# Designing a minibinder against deoxyribonuclease gamma-like

The target is deoxyribonuclease gamma-like from Centroberyx.

Target sequence: MKVASFNIQKFGINKVSDPNTLNILVKIVSRYDIIVILEVVDISGTSVKTLLDALNTVSRQHHYSLKISSRLGRTRYKEQFMFLYRDDLVDLVGSYQFDDLAIEREDIFARDPYILRFRCLNTVLKDLVMIPVHTKPEDSEKELDELYDVFQHVKRKWKTDNVTAVCRLLTVGFSVFQN

Starting binder sequence: MRFIYKNDAKKYFSDSNFKFIELLFKYGLIKLSPDDELEIIKAFDGYTYIQKAVARKDENGEKAIYIYAERYPNN

Predicted complex (target, then binder):
Amino acid sequence: MKVASFNIQKFGINKVSDPNTLNILVKIVSRYDIIVILEVVDISGTSVKTLLDALNTVSRQHHYSLKISSRLGRTRYKEQFMFLYRDDLVDLVGSYQFDDLAIEREDIFARDPYILRFRCLNTVLKDLVMIPVHTKPEDSEKELDELYDVFQHVKRKWKTDNVTAVCRLLTVGFSVFQN
Amino acid sequence: MRFIYKNDAKKYFSDSNFKFIELLFKYGLIKLSPDDELEIIKAFDGYTYIQKAVARKDENGEKAIYIYAERYPNN
């Protein structure tokens, strides 16, 4: 199983309307069985449909399905998590929009996780639960504690131990200069 | 658990990024079978940056997490 998270940075109309950018995005996304895309900012839904249609136009061996979260964030600058997956290889069997206020903790996530459960068609009894994380690495201990609570919640809710977090990379250019 | 860094993987990402990924593995928040591959991707300033993690056996036959990092021009 090849899974990925991809921060396209402000994924919207400007990116998909550039043919070179769209082609690069399709080439990247087409490598994976399941990919979560971060920073989806286009409220029209046009950018998401454009990418899905382009992906399914060029893909010969696989068909892709889409699942997208509600709009998330505490400011006017909302984002969505978007999953693209090869529906000939995996079934989507559950989805859950986490709300940390429901567990009576401080509102800790800038973007509450949108959690998906997949069933792998090629393996017996293999479910994969993916929890996308859109956080800063410098807050790792605090965010790890909070993510652990989310894991325990999801494990109880869905009665499975096969739960995997997927992370975004924080601004890679700044990290390169620090090394 | 042992982490093995390949292809100068630390060149493209901060130490705090790798510390966070290692903690996720150590606490069992990321689980990889030998058939699984996890990638984290960012396209920035004309390059695509890929961090990759795979579970393989090391030279002693023990499970290890191999971490690669690469960049490619988008052209």

Every structure and binding outcome here is a computer prediction, and none has been measured.

## Leu29Gln and Tyr49Phe

The binder's Leu29, in a loop, rests against target Leu147, Tyr148 and Phe151, while its Tyr49 has no lasting target contact. What do Leu29Gln and Tyr49Phe do together?

They are predicted to impair binding and are dropped. Gln29 gains a backbone hydrogen bond with target Ala165 but loses Tyr148. A polar amide probably suits this hydrophobic patch poorly, though Tyr49Phe may share the blame.

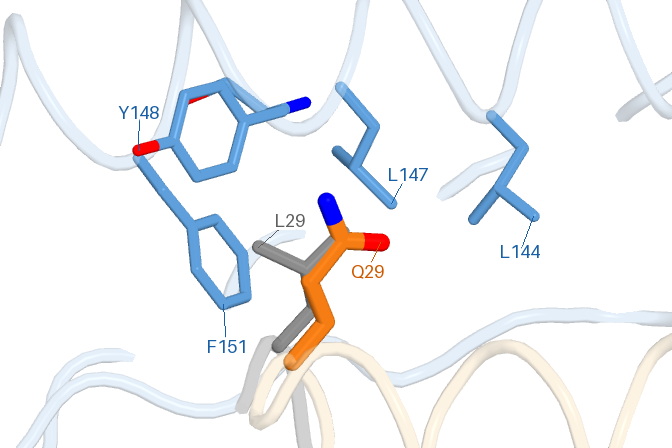
Leu29Gln beside target Leu144, Leu147, Tyr148 and Phe151, with the old side chain gray, the new one orange and target residues blue. Each close-up shows one of several predicted models, with close polar atoms joined by dashes; the description keeps to bonds found in a majority of the models.

## Lys11Val

Binder Lys11 sits in a loop with no regular partner on the target. Does removing its charge through Lys11Val matter?

Predicted binding is about the same, so the starting design stands. The binder shifts position, but Val11 finds no partner either, which may explain the indifference.

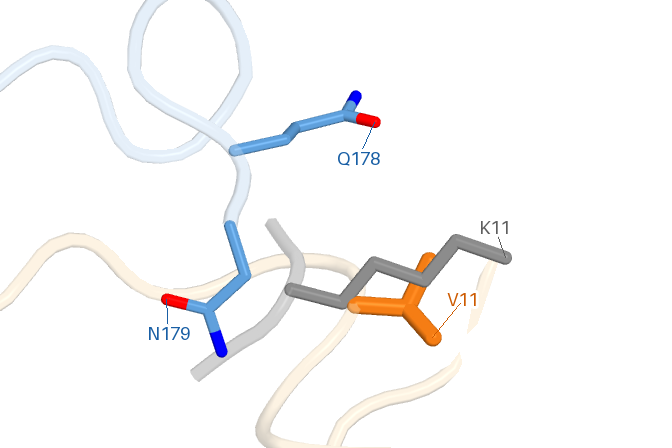
Lys11Val with target Gln178 and Asn179.

## Lys11Ile and Leu38Glu

Leu38, in the binder's second strand, only grazes target Val3 and Val166, and binder Lys11 remains unengaged. How does a variant with Lys11Ile and Leu38Glu fare?

The predicted loss is large, and neither substitution is kept. The binder can no longer be placed reliably. Since position 11 tolerates valine, suspicion falls on the new charge near hydrophobic target residues, although Leu38Glu is not tested alone.

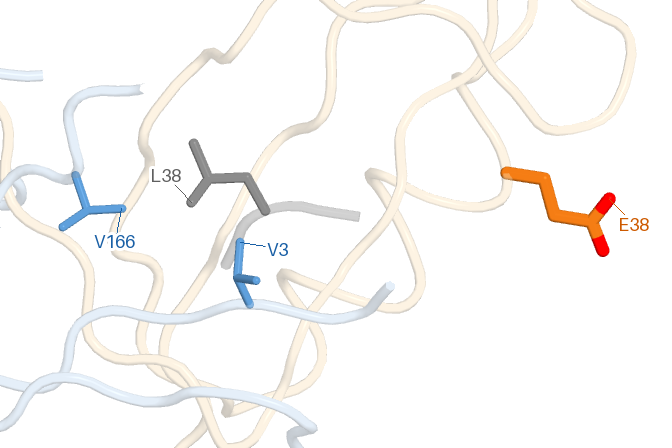
Leu38Glu near target Val3 and Val166, with the variant overlaid on the earlier design's pose.

## Tyr27Val

Tyr27, on the binder's helix, leans against target Leu144. What happens when Tyr27Val shrinks it?

Predicted binding hardly moves, and tyrosine stays. Val27 makes no lasting target contact, suggesting that the ring's contact with Leu144 contributes little.

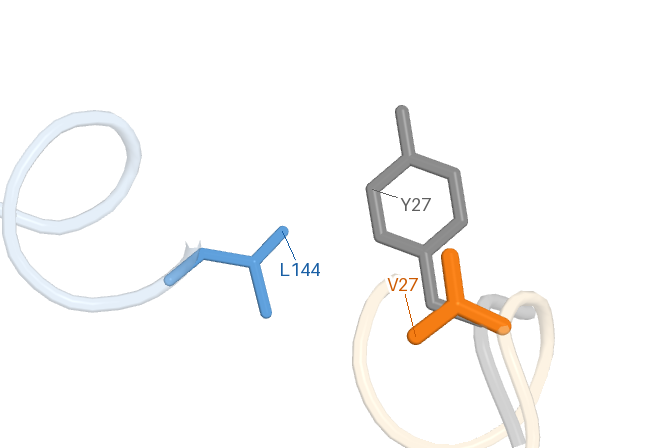
Tyr27Val beside target Leu144.

## Leu38Ser and Glu39Asn

Binder Glu39 pairs its backbone with target Val3 and Ser5, forms salt bridges with Lys2 and Arg31, and both touches and hydrogen-bonds to Tyr32. Its neighbor Leu38 brushes target Val3 and Val166. What follows from Leu38Ser with Glu39Asn?

The pair is predicted to impair binding and is discarded. No dependable binding arrangement emerges. Neutral asparagine cannot form salt bridges, a plausible cost, but losing leucine could also matter.

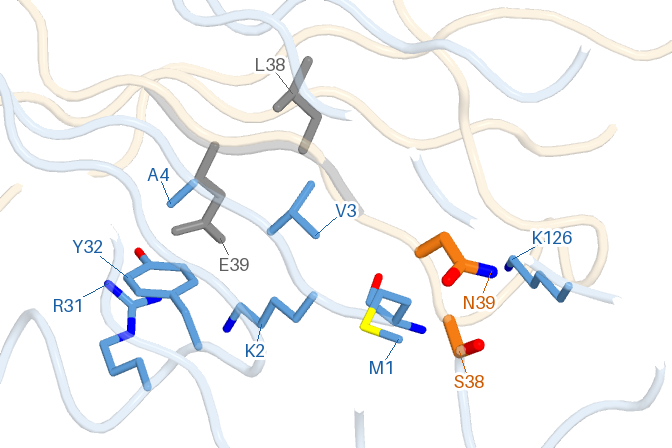
Glu39Asn and Leu38Ser, overlaid on the earlier design's pose, near target Lys2, Val3, Arg31 and Tyr32.

## Asp36Asn

Asp36, early in the binder's second strand, makes a salt bridge with target Lys126. What does neutralizing it with Asp36Asn do?

The prediction is essentially level, so aspartate remains. Asn36 only skims target Met1 and Leu125, while other binder residues gain contacts with Val124, Leu125 and Leu170. Either these compensate or the bridge is worth little.

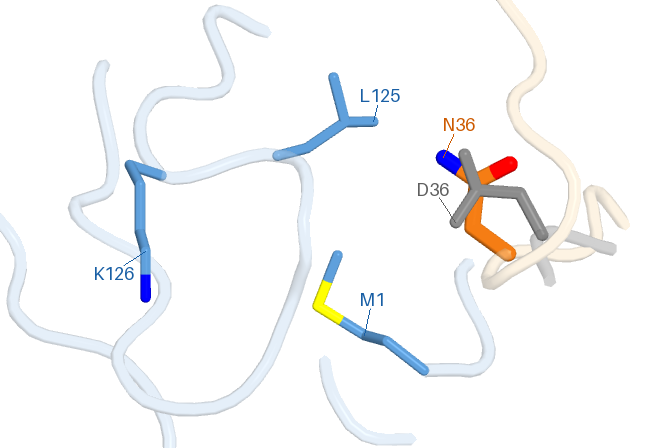
Asp36Asn with target Met1, Leu125 and Lys126.

## Glu39Arg and Phe44Gln

Binder Glu39 reaches target Lys2, Arg31 and Tyr32, whereas Phe44, further along the same strand, just grazes target Gln9. Where do Glu39Arg and Phe44Gln lead?

They bring a predicted loss and are set aside. The binder's placement becomes uncertain, so new contacts cannot be read. Arginine would face positively charged Lys2 and Arg31, making repulsion a reasonable guess, though Phe44Gln may contribute.

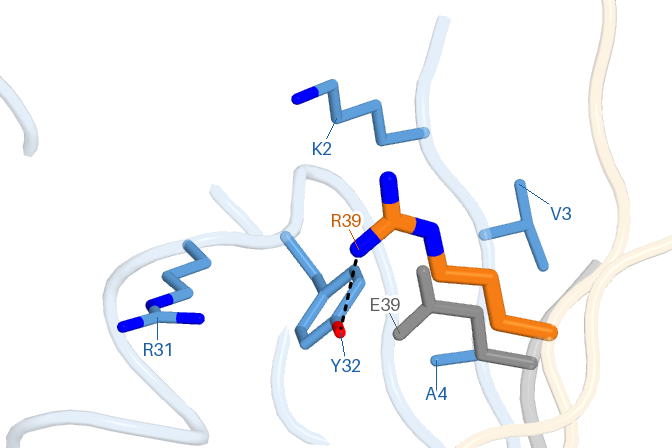
Glu39Arg near target Lys2, Arg31 and Tyr32.

## Phe20His and Lys42Asp

On the binder's helix, Phe20 lies against target Ser140; on its second strand, Lys42 lightly touches target Phe6, Asn7 and Gln9. What comes of Phe20His with Lys42Asp?

This variant is predicted to improve binding and becomes the best design so far. His20 keeps Ser140, reaches target Leu144 and hydrogen-bonds to Glu143, while Asp42 forms a salt bridge with target Arg168. The backbone of binder Ala43 gains hydrogen bonds to target Asn7 and Gln9, although some packing is lost. Both new side chains find polar partners, so either could be responsible.

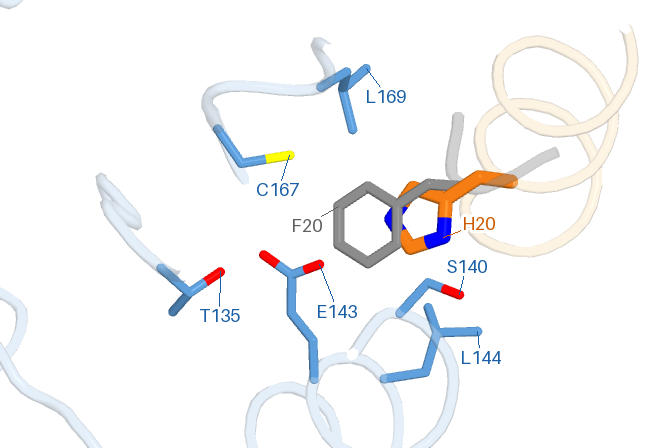
Phe20His among target Ser140, Glu143 and Leu144.

## Glu37Gln

Binder Glu37 pairs its backbone with target Met1 and Val3 and lies alongside Lys2. Glu37Gln keeps the shape and removes the charge. Which way does the prediction go?

It goes toward weaker binding, and glutamate is retained. Gln37 preserves the backbone bonds but loses Lys2, suggesting that attraction to the lysine is useful.

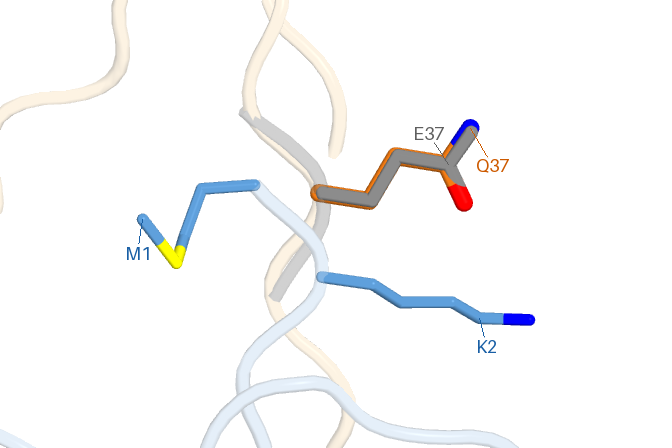
Glu37Gln beside target Met1 and Lys2.

## Arg71Val

In the binder's fourth strand, Arg71 rests on target Phe174. How does Arg71Val compare with the best design so far?

A predicted loss leaves arginine in place. Val71 has no lasting target contact, probably because it is too short to reach the ring. New contacts elsewhere, with target Leu170 and Gln9, apparently do not compensate.

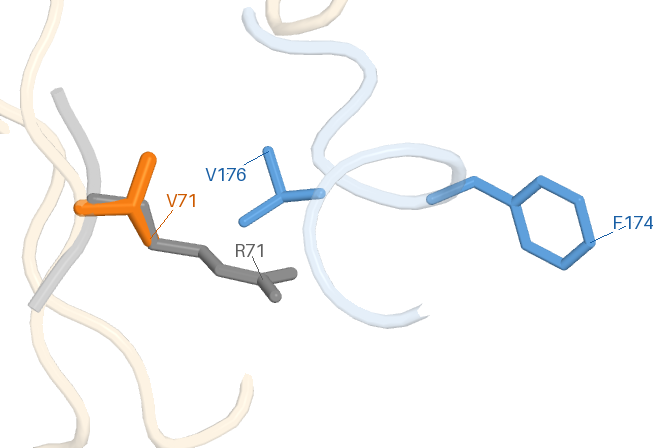
Arg71Val with target Phe174 and Val176.

## Gln51Arg

Gln51, in the binder's third strand, just brushes target Leu169. Does adding length and charge with Gln51Arg make a difference?

There is no appreciable predicted change, and the substitution is left behind. Binder Lys31 gains contact with target Thr164, but Arg51 has no stable partner, so this position seems peripheral.

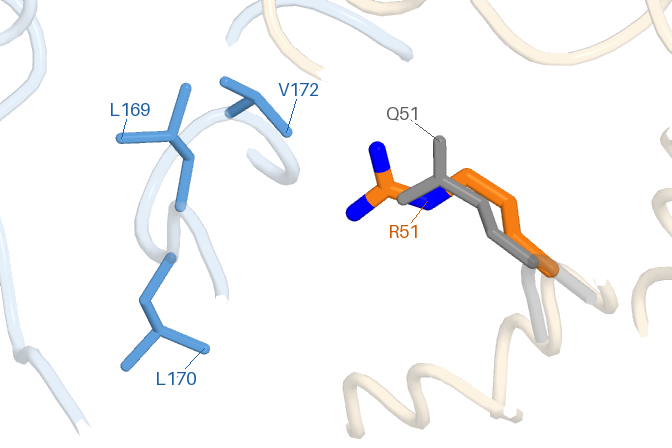
Gln51Arg near target Leu169, Leu170 and Val172.

## Lys31Gln

The binder's loop residue Lys31 hydrogen-bonds to the backbone of target Asp161, and its own backbone bonds to target Thr164. What does Lys31Gln bring?

It brings a large predicted gain, making this the best design so far. The binder shifts, and Gln31 lies against target Arg168 while bonding to the Leu169 backbone through both side chain and backbone. Binder Ile21 and Leu24 meet target Phe174, and binder Phe13 meets Val176, while contacts with target Tyr148 and Lys126 are lost. Removing a positive charge may let the loop approach Arg168.

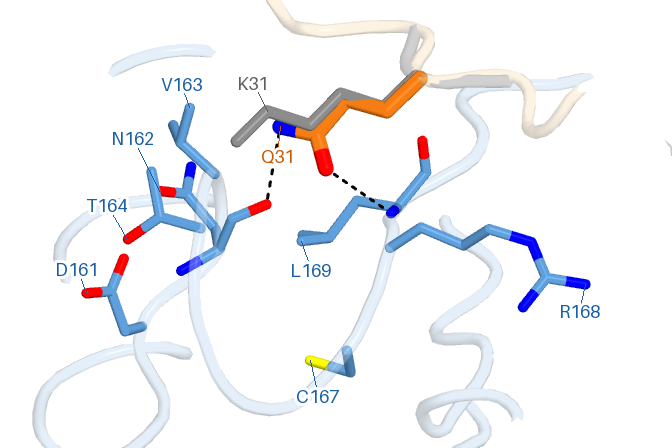
Lys31Gln with target Asp161, Thr164, Arg168 and Leu169.

## Ser16Glu and Ala43Asp

Ser16, on the binder's helix, has no regular target contact, while binder Ala43 bonds through its backbone to target Asn7 and Gln9. What is the effect of adding acids with Ser16Glu and Ala43Asp?

Binding is predicted to improve, and both join the best design so far. Asp43 keeps the backbone bonds and adds contact with target Phe6, Glu16 remains unengaged, and contacts with target Val176 fall away. The added packing is a possible explanation, but this variant cannot divide the credit.

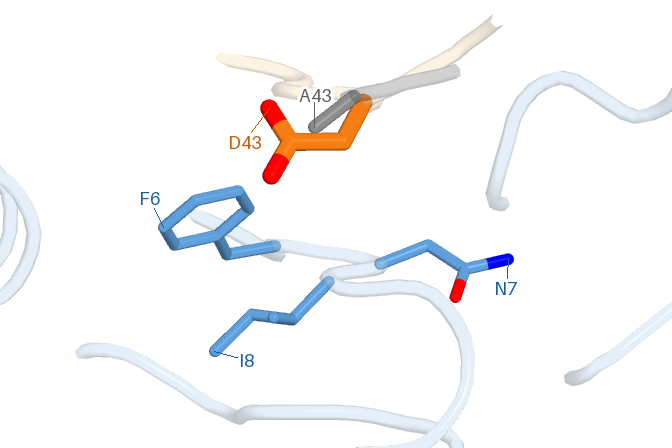
Ala43Asp beside target Phe6, Asn7 and Ile8.

## Phe13Gln and Leu29Ile

Binder Phe13, in a loop, now lacks a target partner, and binder Leu29 sits against target Leu147, Tyr148 and Phe151. How do Phe13Gln and Leu29Ile play out?

The result is a predicted loss, so both are dropped. Ile29 touches the same residues and Gln13 remains unengaged, leaving the outcome unexplained by their contacts.

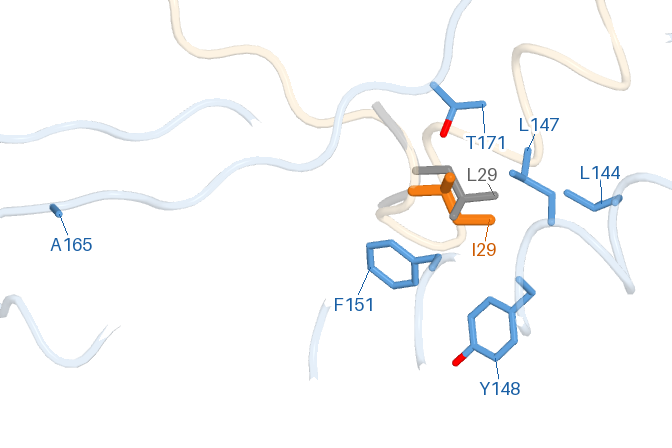
Leu29Ile near target Leu147, Tyr148 and Phe151.

## Leu38Phe and Glu39Asp

Binder Leu38 now rests on target Val3, and binder Glu39 still engages target Arg31 and Tyr32 alongside its backbone pairing. What if Leu38Phe enlarges one while Glu39Asp shortens the other?

Together they are predicted to impair binding, and neither is adopted. Phe38 keeps Val3 and Asp39 keeps Tyr32, but the Arg31 salt bridge disappears. The binder shifts, losing the bond from its Asp35 to target Met1 and bringing its Lys52 near the like-charged Arg31. Glutamate's reach may matter, though the bulkier ring could also cause the shift.

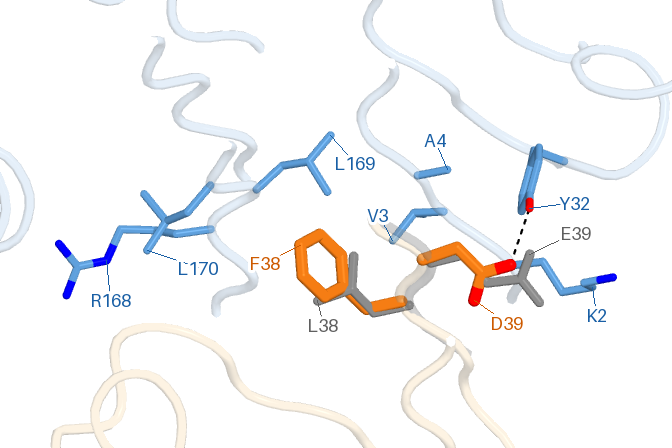
Glu39Asp and Leu38Phe with target Lys2, Val3, Tyr32 and Arg168.

## Leu23Lys and Gln31Tyr

Leu23, on the binder's helix, touches target Leu144. Binder Gln31 by now only skims target Phe151, Val163 and Thr164. What do Leu23Lys and Gln31Tyr change?

Predicted binding holds steady, and the best design so far is unchanged. Lys23 retains Leu144 and adds a salt bridge with target Glu141; Tyr31 meets target Arg168 and pairs its backbone with Leu169. These additions yield no net benefit, but they fit the idea that an uncharged residue 31 can approach Arg168.

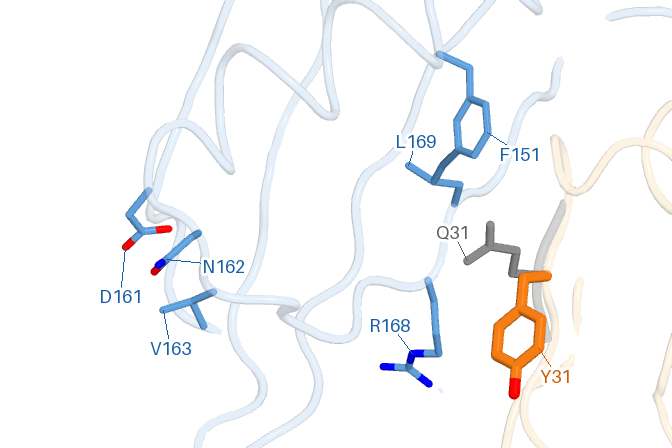
Gln31Tyr with target Phe151, Val163, Arg168 and Leu169.

## Ile41Val

Binder Ile41 pairs its backbone with target Ser5 and Asn7 and nestles against Phe6 and Tyr32. What does trimming a carbon through Ile41Val do?

Little changes in predicted binding, so isoleucine stays. Val41 keeps its backbone bonds and Phe6 but loses Tyr32, and binder Asp43 loses target Phe6 and Gln9. New contacts from binder Glu37 and Glu39 to target Lys2 may offset this.

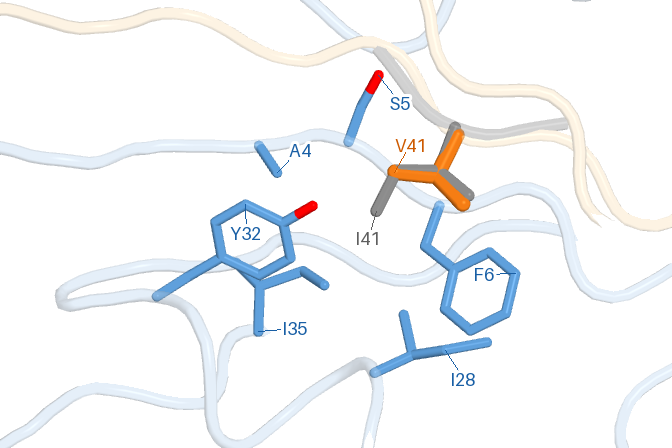
Ile41Val among target Ser5, Phe6, Ile28 and Tyr32.

## Asp43Ser

Binder Asp43 touches target Phe6 and bonds through its backbone to Asn7 and Gln9. How does the smaller, neutral side chain of Asp43Ser fare?

It is predicted to impair binding, and aspartate is kept. Like the earlier alanine, Ser43 makes the backbone bonds without the Phe6 contact, suggesting that aspartate's size or charge contributes.

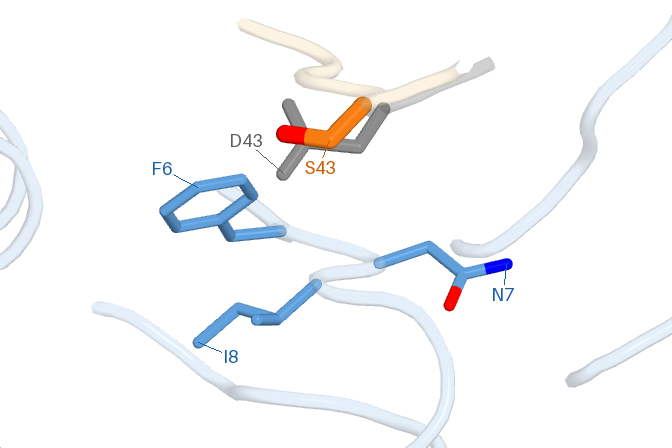
Asp43Ser beside target Phe6, Asn7 and Ile8.

## The final design

The overall best design carries Ser16Glu, Phe20His, Lys31Gln, Lys42Asp and Ala43Asp. It shows a large predicted gain over the start, with a confidently modelled interface.

Final binder sequence: MRFIYKNDAKKYFSDENFKHIELLFKYGLIQLSPDDELEIIDDFDGYTYIQKAVARKDENGEKAIYIYAERYPNN

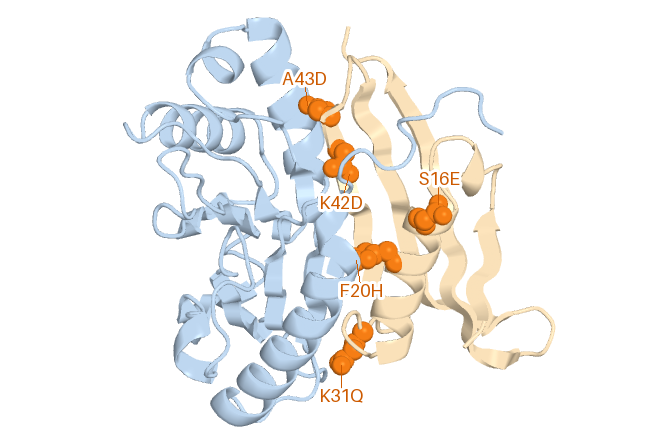
The final complex, with the target pale blue, the binder pale orange and side chains that differ from the start as orange spheres.

## What does this target want from a binder?

The predictions favor a binder whose residues 35 to 43 pair, backbone to backbone, with the target's Met1 to Asn7. Along that stretch they favor glutamate at 37 and 39, near target Lys2 and Arg31, with leucine at 38 against Val3 and isoleucine or valine at 41 against Phe6. Aspartate is preferred to serine at 43.

Beyond the strand, they favor binder Leu29 on the target's Leu147, Tyr148 and Phe151 patch, glutamine over lysine at 31, and arginine over valine at 71. The binder's helix covers target Ser140 and Leu144, with some latitude at 23 and 27. Binder His20 and Asp42 are supported only as a pair.

The predictions argue against neutralizing binder Glu37 or Asp43. Less certainly, because those substitutions come in pairs, they also disfavor placing an acid at 38, replacing Leu29, or changing the length or charge of Glu39.